The target was a DNA polymerase beta domain protein region from Clostridia.

Target sequence: MSDIKLENYQDIINKVVEELKGLYGDKLRKIVLYGSYAKGTQNEESDIDIAVLVDEDEQVLKDYENKLDEIISEIGYRSFKLISIVDISYQRYMQYKEILPYYKNIENEGIVLYE

Starting minibinder: DDDDDDNVDDNDPSEEGKRKRVRRAVRRLRAARRRLIRYYKAAGGSDQNEKMEAFLVRVARNRLRMFEAKFGPSKRAEELVAKVLEEARILLNQ

Computed backbone of the complex, before any changes:
Amino acid sequence: MSDIKLENYQDIINKVVEELKGLYGDKLRKIVLYGSYAKGTQNEESDIDIAVLVDEDEQVLKDYENKLDEIISEIGYRSFKLISIVDISYQRYMQYKEILPYYKNIENEGIVLYE
Amino acid sequence: DDDDDDNVDDNDPSEEGKRKRVRRAVRRLRAARRRLIRYYKAAGGSDQNEKMEAFLVRVARNRLRMFEAKFGPSKRAEELVAKVLEEARILLNQ
């Protein structure tokens, strides 16, 4: 049995999307790539920035923190690639996406990976 | 004391609320550090400790940045993150 390497960017993205779908189930509304990888300005040291829009109240999102961190760690330890994932309440995102600078950036430059 | 972290209110403006948010963030970072080092060692890692240390610095700085973007600058968070990183060398060499 050979190890599957996640050094390929597309393989990393595919694995992240698969894991997030498993974690949030039917509460998952959208996964968005943003930051340098979405803009095409990335280099080898760039983080992969991902926003996950989840149909949950903000306080409930805290219950997912440990498993979300496990996903990040599992993908990152072999390749030393930082994957920065922020889960966001879907309702809060929709309410503030034209107001809060962070959400505006996701909305304006993001590439939808899953919806 | 783990129960304190479960009841963190991100909107609590009191000094106690601020301390609880920092404590939760640092505990989460410590857990991530322990997990990453464990996975790295289980995969046979020992000759790339310098790269793993550099990676842990990036993880810690990213988490501090996200924390401060949401809640504002925190000297306490900065100090505790630095301690988490100092401990990493010891853990990697065990």

All structures and binding outcomes here came from computation, not measurement.

The first variant, R28M+F55Y, scored far below the starting design. On the binder's second helix, Arg28 had formed salt bridges with target Glu65 and Asp69, which neutral methionine cannot do. On its third, Phe55 had nestled against target Gly76, Phe80, Lys81 and Leu82. The variant had no reliable pose, and either mutation could have been responsible.

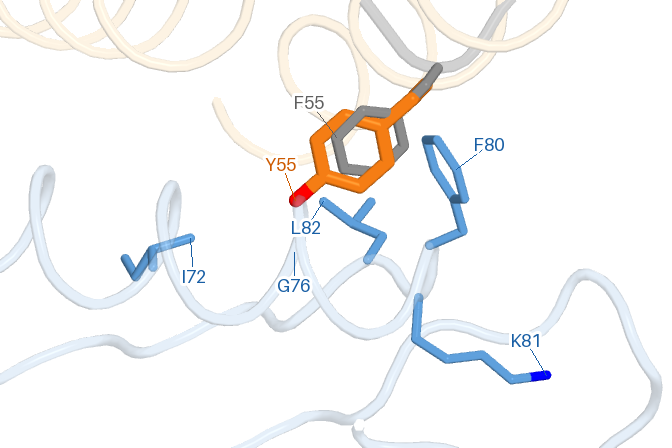
F55Y beside target Gly76, Phe80 and Leu82, with the old side chain gray, the new one orange and target residues blue. These views use one predicted model apiece and draw its polar contacts as dashes; some don't hold up in repeat predictions, and the text doesn't count them.

L36I+F55Y was predicted to bind much more weakly than the incumbent, the best design so far and still the original. Leu36, in the binder's second helix, had rested on target Ser73 and Tyr77. Isoleucine branches nearer the backbone and may have fitted poorly, but no credible complex emerged to show it.

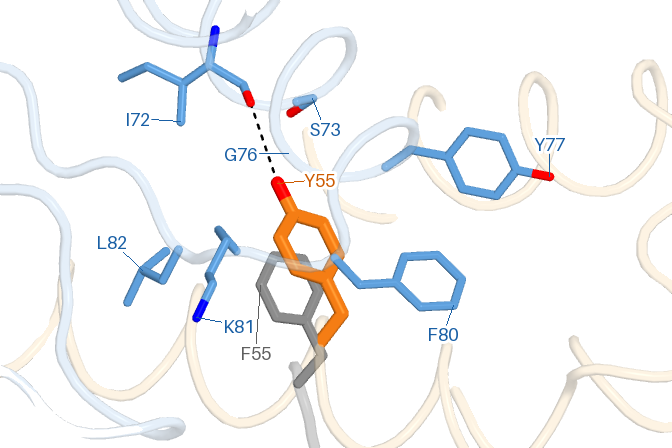
F55Y among target Gly76, Tyr77, Phe80 and Leu82.

With F55Y+R65Q, the modelled interaction got far weaker, leaving no trustworthy pose. Binder Arg65, in the third helix, had only grazed target Asp47, so suspicion fell on the recurring tyrosine. Its hydroxyl may have been costly to bury where phenylalanine had sat.

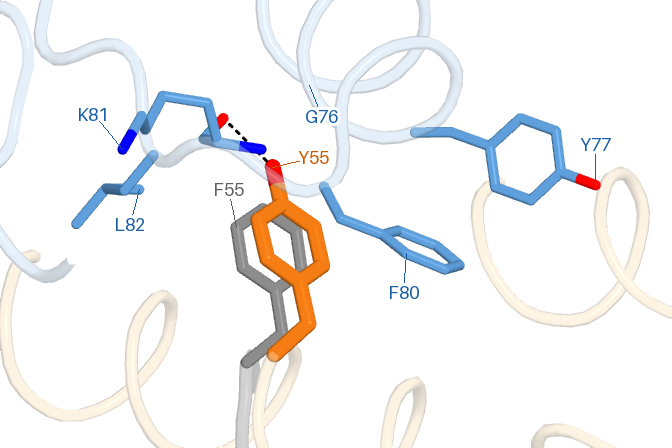
F55Y with target Gly76, Phe80, Lys81 and Leu82.

R58N+N62L, both in the third helix, was expected to hurt badly. Binder Arg58 had paired with target Asp47, hydrogen-bonded to the backbone of Glu45 and Phe80, and leaned on Leu82, which binder Asn62 also touched. Asparagine has neither arginine's reach nor its charge, a plausible reason why the placement became uncertain.

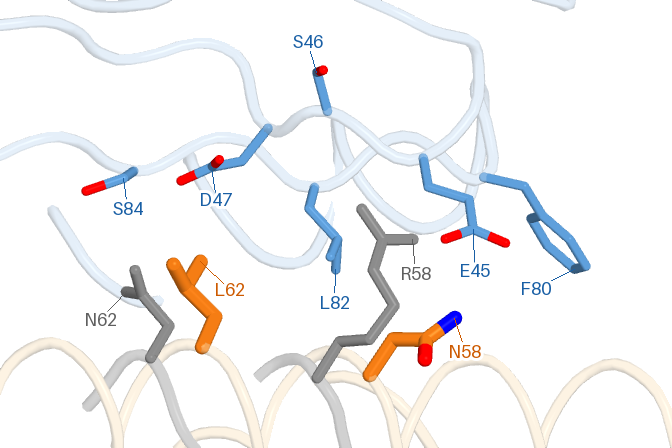
R58N+N62L near target Glu45, Asp47, Phe80 and Leu82.

Next came R24I+L36G, which scored far below the incumbent. Arg24, in the binder's second helix, had lain against target Lys62 and formed a salt bridge with Glu65. Isoleucine removed that charge, while glycine removed the side chain facing target Tyr77 and may have loosened the helix. No dependable pose remained.

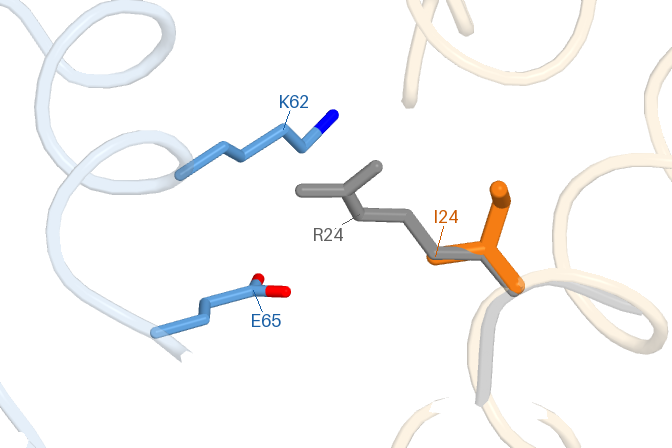
R24I, overlaid on the earlier pose, beside target Lys62 and Glu65.

R35K+L36V was predicted to weaken binding sharply, and the model could not settle on a complex. Arg35, in the binder's second helix, had packed against target Glu70 and Ser73. Lysine kept the charge and valine kept its neighbor hydrophobic, which suggested that shape and reach mattered at one or both positions.

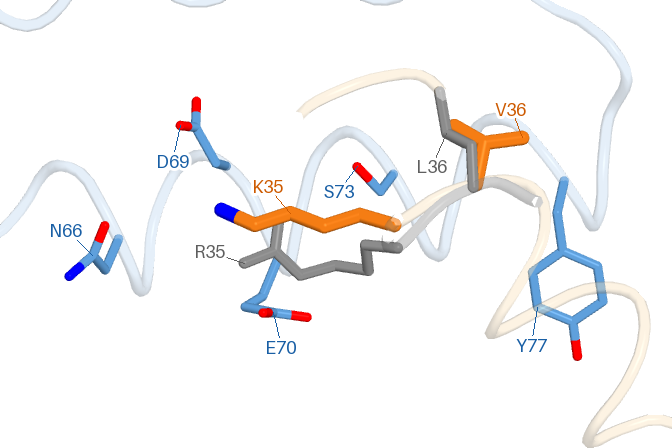
R35K+L36V facing target Glu70, Ser73 and Tyr77.

For D10N+R28M, the modelled interaction again got much weaker, with no convincing pose. Asp10, in a binder loop, had paired with target Lys62. Neutralizing it along with Arg28 removed salt bridges of both polarities, which probably explained the loss.

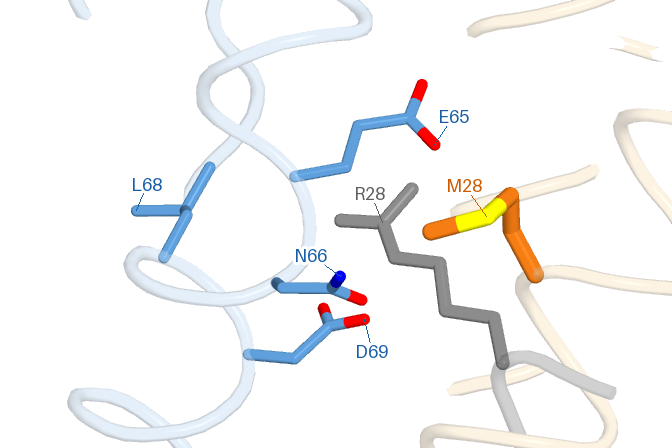
R28M near target Glu65 and Asp69.

Y40Q+R58M was predicted to bind far more weakly and could not be placed reliably. Tyr40, in the binder's second helix, had merely brushed target Tyr77 and Phe80. The likelier cause was binder position 58, where methionine offered length but no charge for target Asp47 and no side-chain hydrogen-bond donor.

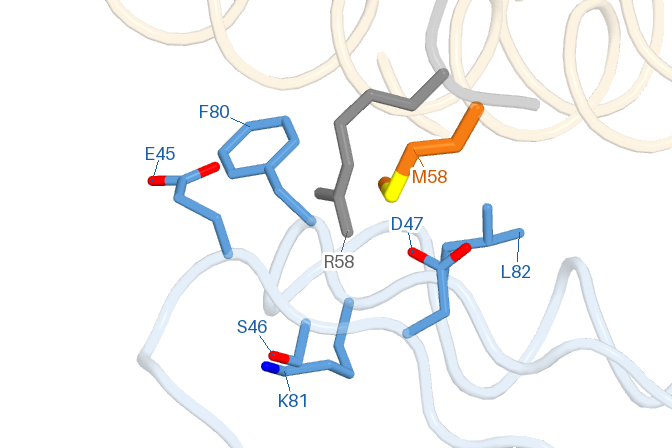
R58M, overlaid on the earlier pose, near target Glu45, Asp47 and Leu82.

R35Q+M52H also scored far below the incumbent, without a credible pose. Glutamine removed the binder's positive charge beside target Glu70. In the third helix, histidine replaced a flexible methionine that had lain on target Phe80, and its polar ring may have suited that surface less well.

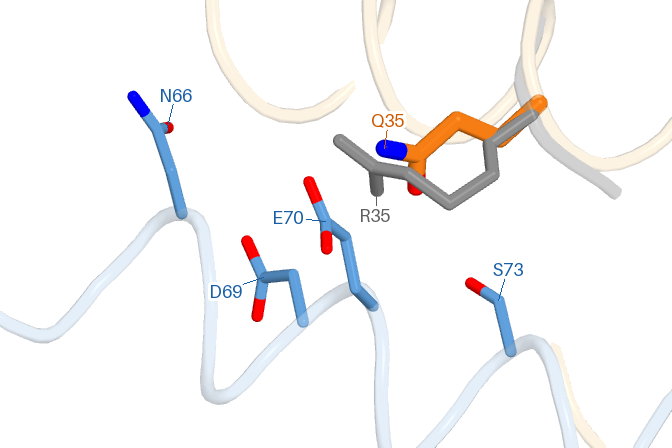
R35Q, overlaid on the earlier pose, beside target Glu70 and Ser73.

D3E+E53R was predicted to strengthen binding, and both mutations were carried forward in a new incumbent. Neither binder position, in the first and third helices respectively, touched the target consistently before or after, so contacts did not explain the gain. The added positive charge may have suited the target's acidic surface.

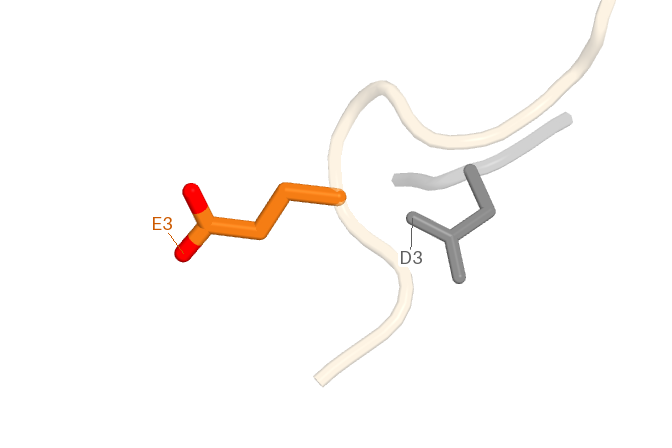
D3E, with the old binder overlaid on the new pose and no target residue close enough to draw.

L36F+R58K scored below this incumbent. Binder Phe36 kept target Ser73 and Tyr77 and also reached Gly76. Binder Lys58 retained the contacts with target Glu45, Asp47 and Leu82 but lost the hydrogen bond to the Phe80 backbone. Elsewhere, binder Arg28 stopped packing on target Asp69, and binder Asn62 lost a hydrogen bond to target Ser84. Lysine seemed a partial substitute for arginine, though the bulkier phenylalanine might also have disturbed the fit.

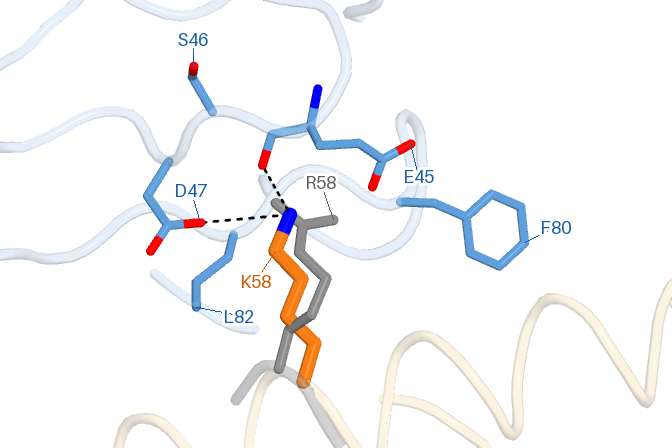
R58K with target Glu45, Asp47, Phe80 and Leu82.

F55Y+M66R was expected to hurt greatly. Met66, in the binder's third helix, had rested on Val86 in a target strand, so arginine put a charge at a hydrophobic contact. Yet every variant carrying Tyr55 had lacked a reliable pose, this one included, so arginine could not be singled out.

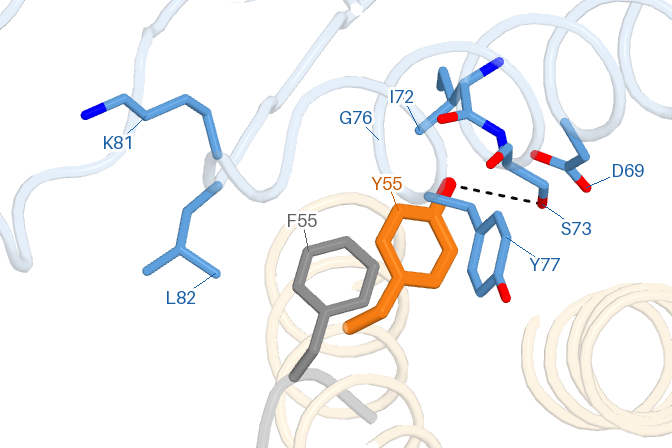
F55Y near target Gly76, Tyr77, Lys81 and Leu82.

R24A+R58Y was predicted to weaken binding severely, and its placement was uncertain. Alanine relieved binder Arg24's closeness to the like-charged target Lys62, but gave up the salt bridge to Glu65. Tyrosine, like the other neutral replacements for binder Arg58, could not form the ion pair with target Asp47.

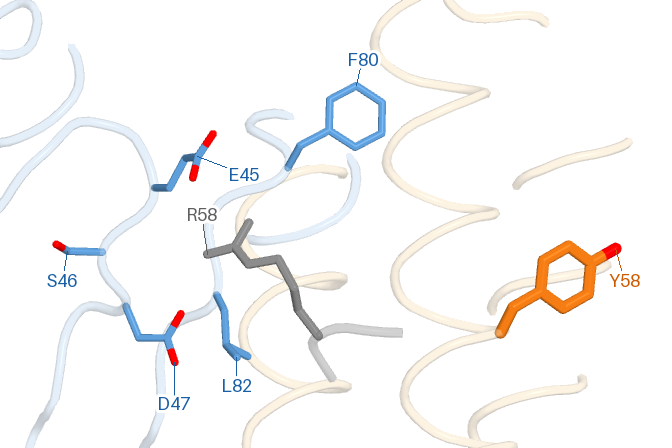
R58Y, overlaid on the earlier pose, beside target Glu45, Asp47 and Phe80.

With N49R+A69R, the modelled interaction got stronger, and this variant became the incumbent. Both sites lay in the binder's third helix. Position 49 had no lasting target contact either way, but Arg69 reached target Tyr102 as alanine had not, packing against it and forming a hydrogen bond. Other contacts shifted: binder Ala32 and Phe55 met target Tyr77, while binder Leu36 left Ser73. The new tyrosine contact probably contributed, although Arg49 added charge too.

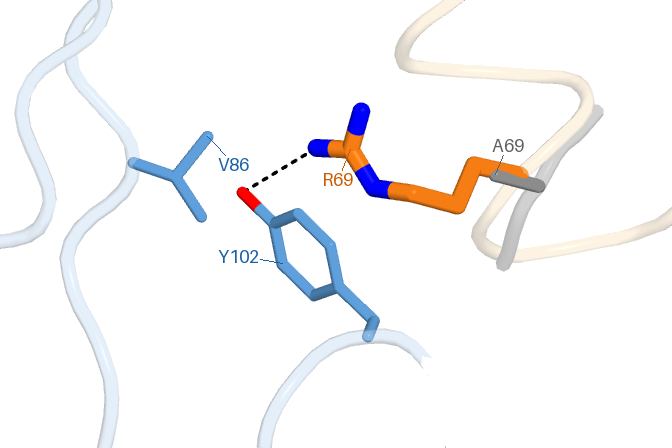
A69R with target Val86 and Tyr102.

L36H+K51Y was predicted to bind much more weakly, with no dependable pose. Binder Leu36 had packed on target Tyr77, and Lys51, in the third helix, on target Phe80. Histidine made the first contact more polar, while tyrosine traded a flexible, charged chain for a rigid ring. Either could have spoiled the fit.

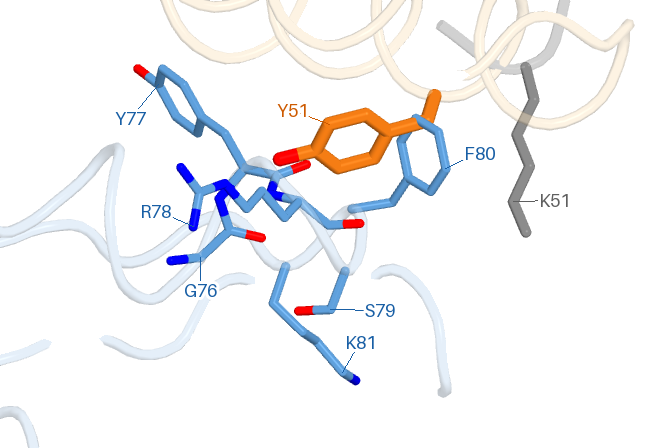
K51Y, overlaid on the earlier pose, near target Tyr77 and Phe80.

R33L+M66I scored above the incumbent and was kept. Position 33, in the binder's second helix, stayed clear of the target. Binder Met66 had by then only skimmed target Ser84, Ile85 and Val86, whereas isoleucine packed against Val86, perhaps fitting it more snugly. Binder Arg35 and Leu36 gained contacts with target Ser73, and binder Met52 replaced Ala32 and Phe55 against target Tyr77. The two mutations' effects could not be separated.

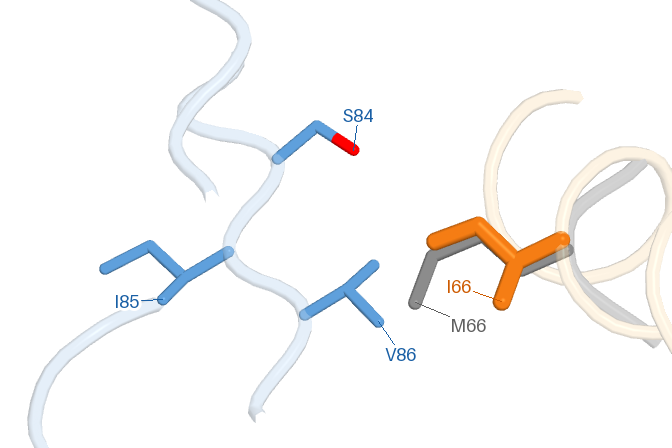
M66I beside target Ser84, Ile85 and Val86.

That variant was the overall best. It carried D3E+R33L+N49R+E53R+M66I+A69R, scored far above the start and had a confidently predicted interface.

Final sequence: DDEDDDNVDDNDPSEEGKRKRVRRAVRRLRAALRRLIRYYKAAGGSDQREKMRAFLVRVARNRLRIFERKFGPSKRAEELVAKVLEEARILLNQ

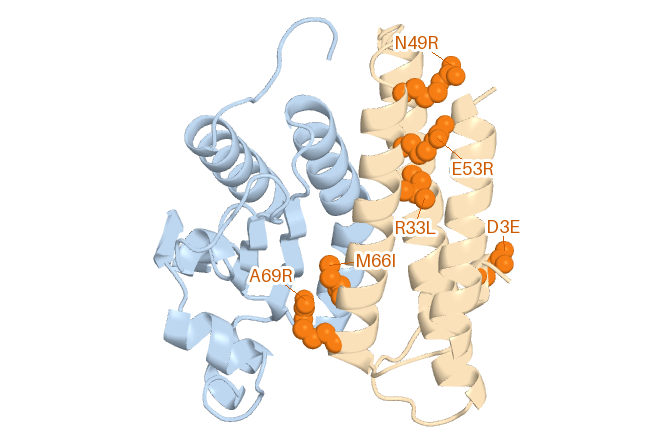
The final complex, with the target pale blue, the binder pale orange and side chains differing from the start as orange spheres.

So what did this target want? The predictions favored a hydrophobic center: binder Phe55 against target Gly76, Phe80, Lys81 and Leu82, with binder Leu36, Tyr39 and Met52 on target Tyr77 and binder Lys51 on Phe80. Around it they favored long, positive side chains. Binder Arg24, Arg28 and Arg63 served target Glu65 and Asp69, Arg35 met Glu70 and Ser73, and Arg58 and Arg65 engaged the loop bearing Asp47. Binder Asp10 supplied the opposite charge for target Lys62. Along the third helix, the preferred design placed polar Asn62 by target Ser84, hydrophobic Ile66 on Val86 and Arg69 on Tyr102.

The predictions argued against tyrosine at binder position 55, replacing Leu36 or Arg58, and neutralizing the arginines that faced acidic residues. Because mutations always came in pairs, these warnings remained inferences. Every predicted gain left the central contact residues in place and changed positions at the edge of the interface or away from it.